Designing a minibinder against NsrR

How can a small protein cover a surface that mixes oily side chains, positive charges and glycine-rich backbone? Nonpolar groups favor burial, while charges and backbone groups need new partners when they give up water. This is the problem posed by a site on NsrR, a helix-turn-helix transcriptional repressor from Aliivibrio salmonicida.

The target sequence is: MQLTNFTDFGLRALIYLASLPKGELTSITVVTETFDVSRNHMVKIINKLGQEGFIKTVRGKNGGICLGRPADQIIIGEVIRSIEPFNIVNCAPEFCHITPACRLKTALAKAKQAFLDELDQHTIQDMLTENNELLILLKRV

The starting design is an acidic, helical minibinder of 64 residues: SFDEEDLDDLDEDDFLELFIAAMYLDDGGDYDDLDEEDKELVRRYYPYFREDGFERFVDRFFDD

A model of the two together, with the target as the first chain:
């Protein structure tokens, strides 16, 4: 199972923003260059994260973007539910006539829930805490 | 739909400034907080965000 690139880079963008010193802002250009993603794609990711309250903008001479909530209050499972379409199999009735009795659909729904339940135990901050190797890779130290 | 000639006058740096200003306004920000350059961008291009939707505007700008 693989998350979409949209969600993958959305999570990476949040982790990058969380790695910034407290109160520091960055730009869309910096984030885009950090991940080598198209401007079109990154702008759409930032817009969605902003709509969901995970990113905010600050206007003015020293403005830019930053996290919209403290990193320890951004639950990874919440982010995924907000931005990932998260379709494992197409069990819609028009694609599978046995869907009402399909034990495969039930098993996959449980697996999806277990996946999200695990990610509900982790915050964006948890990805950075005592993780100097990541901070070096993000050029924070 | 929007006029493609309007997009010909908008370079990437101005687009990114417009995008930040638009996010600020959509998040409940005050138009009067914008500097005059951002106000001009918003006045000219922000209706396209409201009329055609954000993703369509971005796709047209980057020719996707």
């Amino acid at each position: 199972m693989q998350l979409t690139n949209f969600t993958d880079f959305g999570l990476r963008a949040l982790i990058y923003l969380a790695s910034l010193p407290k109160g520091e802002l960055t730009s869309i250009t910096v984030v885009t260059e950090t991940f080598d993603v198209s401007r079109n794609h990154m702008v759409k990711i930032i817009n969605k994260l902003g709509q969901e309250g995970f990113i905010k903008t600050v206007r003015g001479k020293n403005g830019g973007i930053c996290l919209g909530r403290p990193a320890d209050q951004i639950i990874i499972g919440e982010v995924i539910r907000s931005i990932e379409p998260f379709n494992i199999v197409n069990c819609a009735p028009e694609f599978c006539h046995i869907t009402p009795a399909c034990r495969l659909k039930t098993a996959l729904a449980k697996a999806k829930q277990a996946f999200l339940d695990e990610l509900d135990q982790h915050t964006i901050q948890d990805m950075l805490t005592e993780n100097n190797e990541l901070l070096i890779l993000l050029k924070r130290v | 739909s929007f006029d493609e000639e309007d997009l010909d006058d908008l370079d990437e740096d101005d687009f990114l400034e417009l995008f930040i200003a638009a996010m600020y306004l959509d998040d409940g920000g005050d138009y009067d907080d914008l500097d005059e350059e951002d106000k001009e961008l918003v006045r000219r291009y922000y209706p396209y965000f409201r009329e055609d939707g954000f993703e369509r505007f971005v796709d047209r700008f980057f020719d996707d």

Nothing here is measured in a lab; every structure and every outcome is a computer prediction. Each mutant is made from, and compared with, the best design so far, called the baseline.

We begin with p.Phe19His + p.Leu34Tyr. Binder Phe19, in helix 2, lies against target Ile28, Val43, Ile46 and Asn47, and binder Leu34, in a loop, rests on target Arg59. Computed binding goes down sharply, and the starting design stays. The mutant has no reliable placement on the target, so its contacts cannot be read. Polar histidine plausibly suits that largely oily patch poorly, though the tyrosine may contribute.

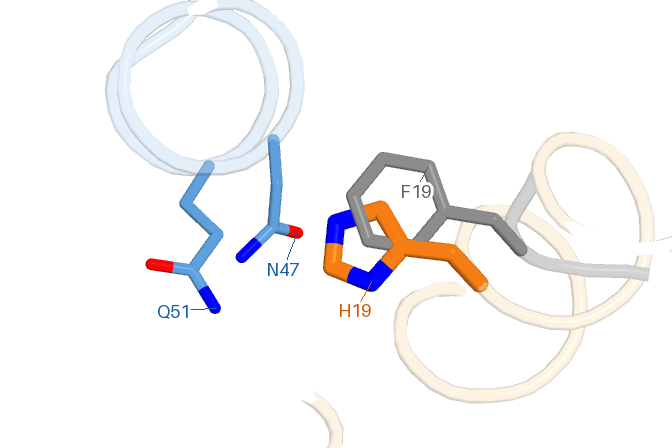
Binder edit p.Phe19His near target Asn47 and Gln51, with the old binder overlaid on the new pose, the old side chain gray, the new one orange and target residues blue. Each close-up shows one of several predicted models, with close polar atoms joined by dashes; some don't hold up in repeat predictions, and the text doesn't count them.

In p.Tyr24Trp + p.Asp38Glu, both edits face target Arg59: binder Tyr24 in helix 2 leans on it, and binder Asp38 in helix 3 forms a salt bridge with it. The modelled interaction gets stronger, making this the baseline. Both new residues keep those roles, and the backbone of binder Asp33 gains a hydrogen bond to the same arginine. A broader ring and a longer acid may enclose it better, but their shares cannot be separated.

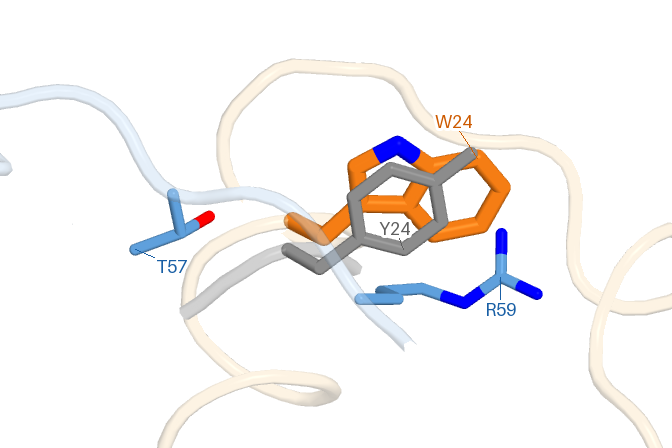
Binder edit p.Tyr24Trp beside target Thr57 and Arg59.

The edit p.Phe2Leu alters a loop residue near the binder's amino terminus that has no lasting contact with the target. Computed binding goes up slightly, and the edit is kept. Leucine finds no steady partner either, although binder Phe54 now touches target Val43 and binder Asp64 touches target Asn40. Any effect is presumably indirect.

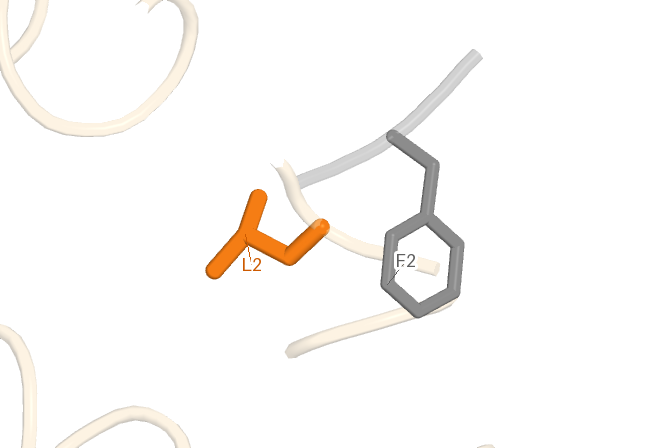
Binder edit p.Phe2Leu, with no target residue near enough to draw.

Consider p.Ile20Arg + p.Leu34Phe. Binder Ile20, in helix 2, sits against target Thr57 and Arg59, and binder Leu34 also meets that arginine. This mutant is expected to be a weaker binder and is set aside. The new Arg20 touches target Gly64 and hydrogen-bonds to the backbone of target Gly60, while the phenylalanine keeps the leucine's contact. Elsewhere, some nonpolar contacts with target Val43 and Ile46 disappear. Those losses may outweigh the gains, but neither edit can be blamed alone.

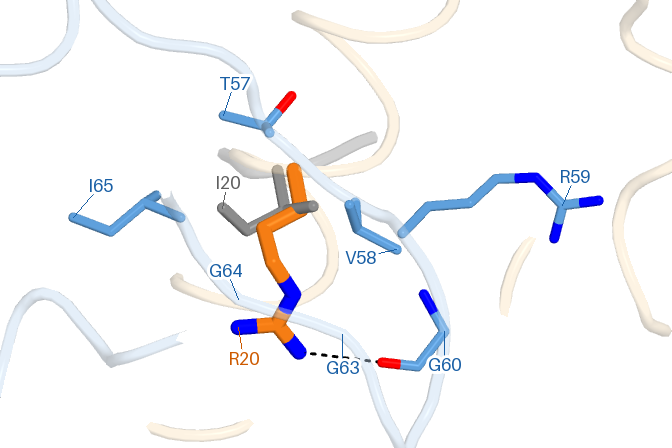
Binder edit p.Ile20Arg among target Thr57, Arg59, Gly60 and Gly64.

At the binder's carboxyl end, p.Asp64Gln replaces a residue that lies against target Asn40. Computed binding is essentially unchanged, so the baseline stands. Glutamine only grazes that asparagine, which suggests that neither this terminal contact nor the side chain's charge matters much.

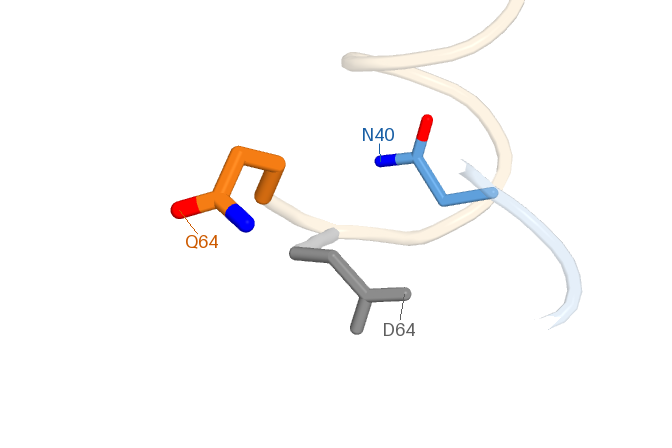
Binder edit p.Asp64Gln near target Asn40, with the old binder overlaid on the new pose.

The mutant p.Asp59Asn + p.Asp64Ser changes that same terminal residue together with binder Asp59 in helix 4, which hydrogen-bonds to target Asn40 and forms a salt bridge with target Lys44. The modelled interaction gets weaker, and both edits are dropped. Asparagine hydrogen-bonds to both partners but has no charge, and serine makes no steady contact. Since the terminus tolerates glutamine, the missing salt bridge is the likelier cause.

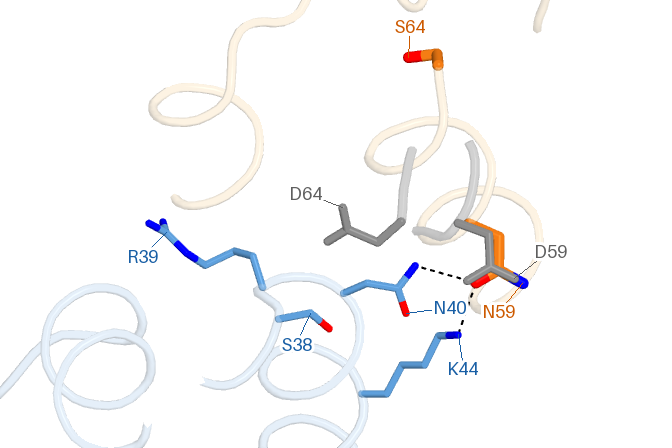
Binder edits p.Asp59Asn + p.Asp64Ser with target Ser38, Arg39, Asn40 and Lys44.

Now take p.Leu16Glu + p.Asp33Glu. Binder Leu16, in helix 2, touches target Ile28, and the binder's loop residue Asp33 holds target Arg59 through its backbone. The mutant is expected to be a slightly stronger binder and becomes the baseline. Its Glu16 still touches the isoleucine and adds hydrogen bonds to the backbone and side chain of target Thr29, while its Glu33 keeps the backbone bond. The bonds to the threonine offer a reasonable explanation, though the edits are not tested apart.

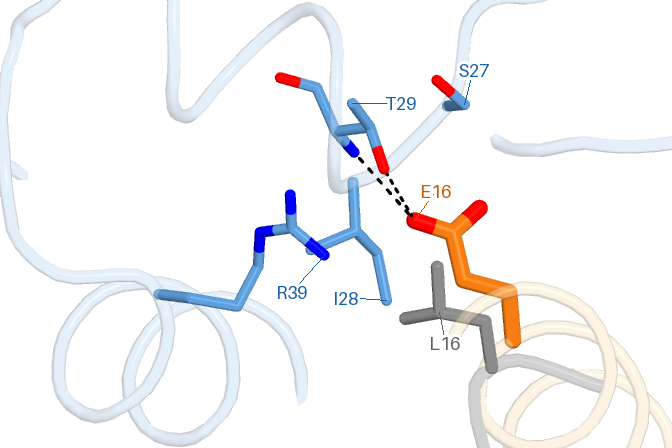
Binder edit p.Leu16Glu with target Ser27, Ile28, Thr29 and Arg39.

With p.Phe54Ser, the binder's helix 4 exchanges a ring lying against target Lys44 and Asn47 for a small polar side chain. Computed binding goes down steeply, and phenylalanine is retained. Serine has no steady partner and the binder shifts position, losing the salt bridge from its Glu12 to target Arg39. The ring probably helps seat the whole binder on this target helix.

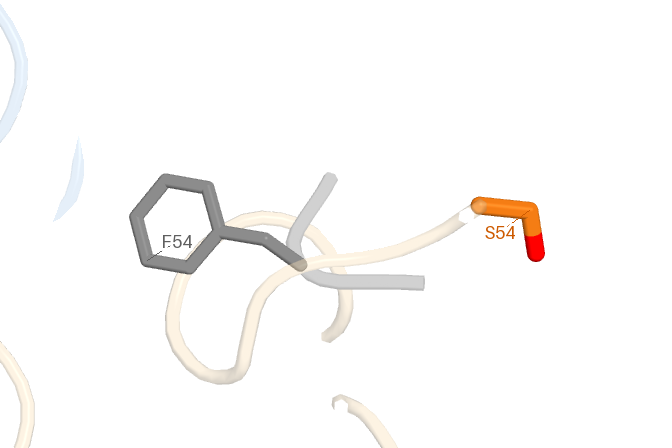
Binder edit p.Phe54Ser, with the old binder overlaid on the new pose and no target residue near enough to draw.

The single edit p.Ile20Arg replaces an isoleucine that now touches target Thr57, Arg59 and Gly64. The modelled interaction gets stronger, and arginine joins the baseline. It keeps those contacts, reaches target Gly63 and hydrogen-bonds to the backbone of target Val58 and Gly60. Binder Glu17 and Glu37 also gain salt bridges to target Lys61. A long hydrogen-bond donor seems suited to this glycine-rich loop, where backbone oxygens are accessible. Yet context must matter, since the same edit fares worse when paired with p.Leu34Phe on an earlier baseline.

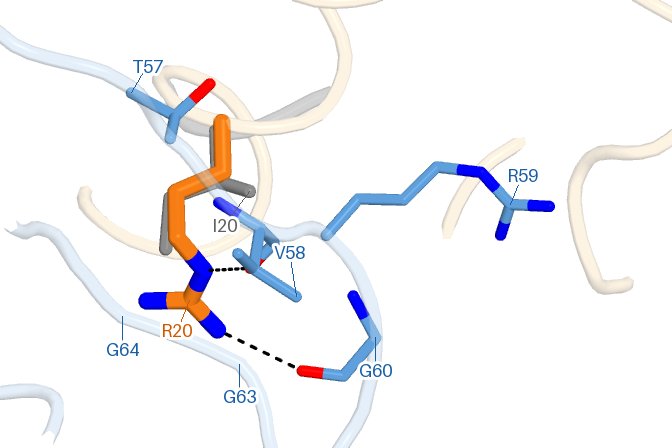
Binder edit p.Ile20Arg with target Thr57, Val58, Arg59, Gly60, Gly63 and Gly64.

In p.Arg20Phe + p.Glu38Lys, that arginine changes along with binder Glu38, which pairs with target Arg59 and hydrogen-bonds to the backbone of target Gly60. The result is expected to be a far weaker binder and is discarded. Phenylalanine meets target Ile28, Gly63, Gly64 and Ile65, but its ring cannot supply the arginine's hydrogen bonds. Lysine bonds to the backbone of target Lys61, and the salt bridge is gone. Lost bonds and added positive charge near a basic loop could both contribute.

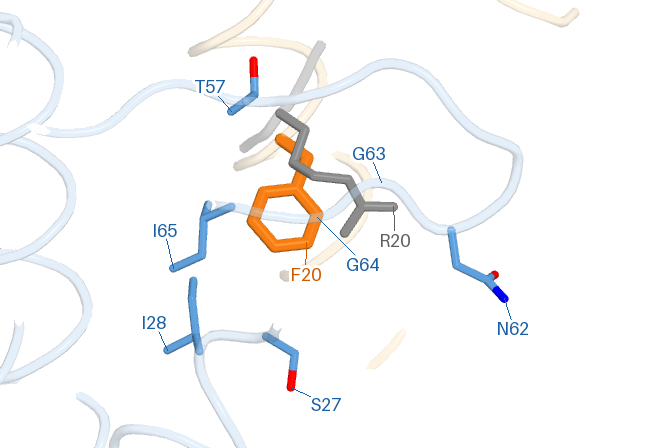
Binder edit p.Arg20Phe near target Ile28, Gly63, Gly64 and Ile65.

The edit p.Glu17Leu replaces an acid in the binder's helix 2 that forms a salt bridge with target Lys61. Computed binding holds about level, and the baseline keeps glutamate. Leucine settles against target Gly60 instead. Either the salt bridge is worth little, as is common for charge pairs exposed to water, or new contacts make up for it.

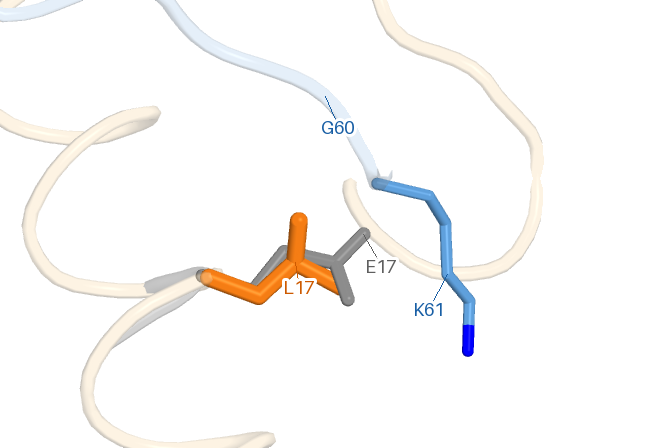
Binder edit p.Glu17Leu beside target Gly60 and Lys61.

Next, p.Leu34Phe alone changes the binder loop residue resting on target Arg59. The modelled interaction is about as strong as before, and the edit is not adopted. The ring takes over that contact, and binder Glu33 gains a salt bridge to the arginine, while the bridges to target Lys61 lapse. This mutant differs from the earlier p.Ile20Arg + p.Leu34Phe design only at binder positions 16 and 33, so that setback appears to depend on its background.

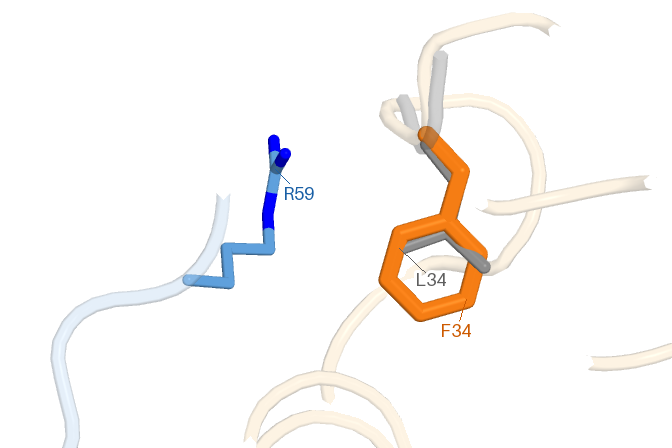
Binder edit p.Leu34Phe beside target Arg59.

The mutant p.Glu16Leu + p.Glu33Asp restores two starting residues. At this point binder Glu16 touches target Ser27 and Ile28 and hydrogen-bonds to target Ile28 and Thr29, while the backbone of binder Glu33 bonds to target Arg59. Computed binding goes down a long way, so both glutamates stay. Aspartate preserves the backbone bond, but leucine keeps only a contact with the isoleucine, which points to position 16 as the likelier cause. Undoing this pair costs far more than adding it gained, suggesting cooperation with binder Arg20, the only edit adopted in between.

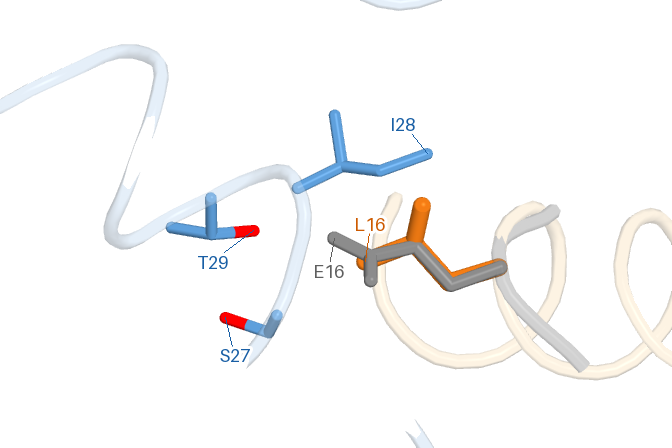
Binder edit p.Glu16Leu with target Ser27, Ile28 and Thr29.

In p.Glu12Tyr, the old residue in the binder's helix 2 both lies along target Arg39 and forms a salt bridge with it. Predicted binding scarcely moves, leaving the baseline in place. Tyrosine stays against the arginine without the charge pair. Aromatic rings can interact favorably with arginine, so one attraction may substitute for another.

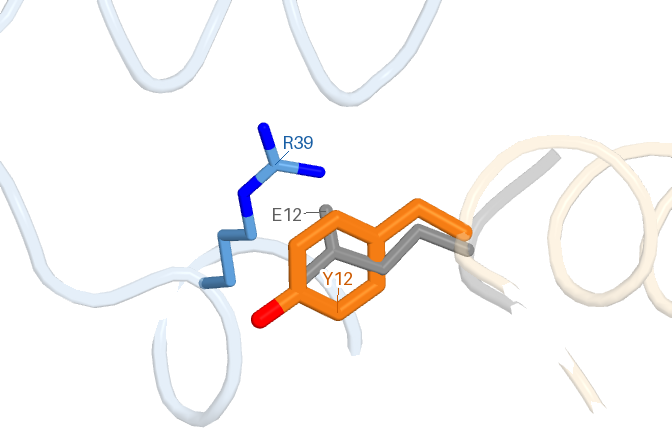
Binder edit p.Glu12Tyr beside target Arg39.

The edit p.Phe19Ser returns to the binder ring that now sits among target Ile28, Ile46, Asn47 and Thr57. The modelled interaction gets much weaker, and the edit is rejected. Serine merely brushes target Ile28 and Val43, and binder Arg20 and Met23 lose contacts as well. The position appears to need nonpolar bulk, a reading that also fits the mutant carrying histidine here.

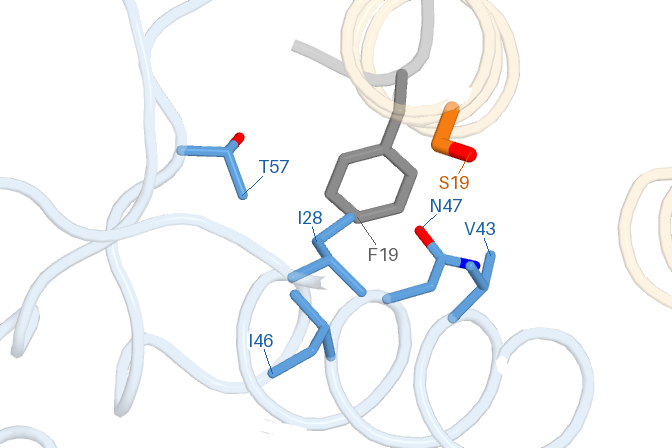
Binder edit p.Phe19Ser among target Ile28, Val43, Ile46, Asn47 and Thr57.

With p.Glu38Gln, an amide of similar size replaces the binder acid that engages target Arg59 and the backbone of target Gly60. This mutant is expected to be a much weaker binder, so glutamate remains. Glutamine still touches the arginine but makes neither the salt bridge nor the backbone bond. Because the shape hardly changes, negative charge is probably what counts, consistent with the mutant carrying lysine here.

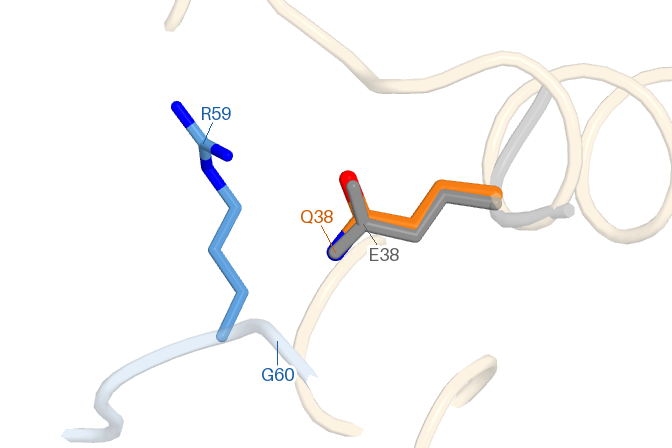
Binder edit p.Glu38Gln beside target Arg59 and Gly60.

The edit p.Asp59Leu puts a nonpolar side chain where the binder's aspartate bonds to target Asn40 and Lys44. Computed binding goes down greatly, and the baseline is unchanged. Leucine has no lasting target contact, and distant contacts rearrange, including those around target Arg39. Together with the asparagine mutant, this suggests that the acid anchors helix 4.

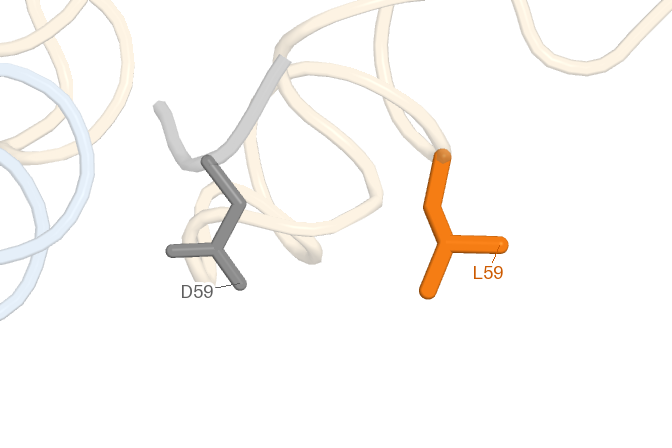
Binder edit p.Asp59Leu, with the old binder overlaid on the new pose and no target residue near enough to draw.

The best design overall carries p.Phe2Leu + p.Leu16Glu + p.Ile20Arg + p.Tyr24Trp + p.Asp33Glu + p.Asp38Glu. It is expected to be a far stronger binder than the start, although confidence in its predicted interface is only moderate.

Its sequence is: SLDEEDLDDLDEDDFEELFRAAMWLDDGGDYDELDEEEKELVRRYYPYFREDGFERFVDRFFDD

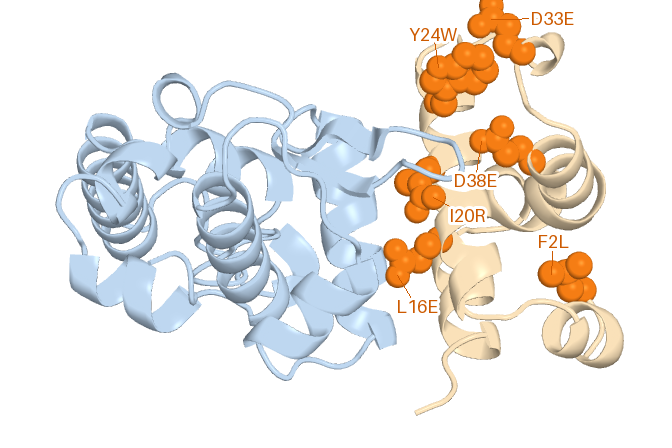
The whole final complex, with the target pale blue, the binder pale orange and side chains that differ from the start as orange spheres.

The predictions favor a binder with large nonpolar side chains at positions 19 and 54. Phenylalanine serves at both, together covering target Ile28 and the helix face bearing target Val43, Lys44, Ile46 and Asn47. They also favor acids at binder position 38, facing target Arg59, and binder position 59, facing target Asn40 and Lys44. The target's backbone is best met by binder Glu16 at Ile28 and Thr29 together with binder Arg20 at Val58 and Gly60. Support for binder Glu16 comes only from paired edits, as does support for binder Trp24 against target Arg59.

Binder positions 12, 17, 34 and 64 each tolerate the single replacement tried, so a visible contact, even a salt bridge, need not be essential. What the predictions advise against is making binder position 19 or 54 small and polar, removing the negative charge at 38 or 59, or trading the hydrogen-bonding side chains at 16 and 20 for purely oily ones.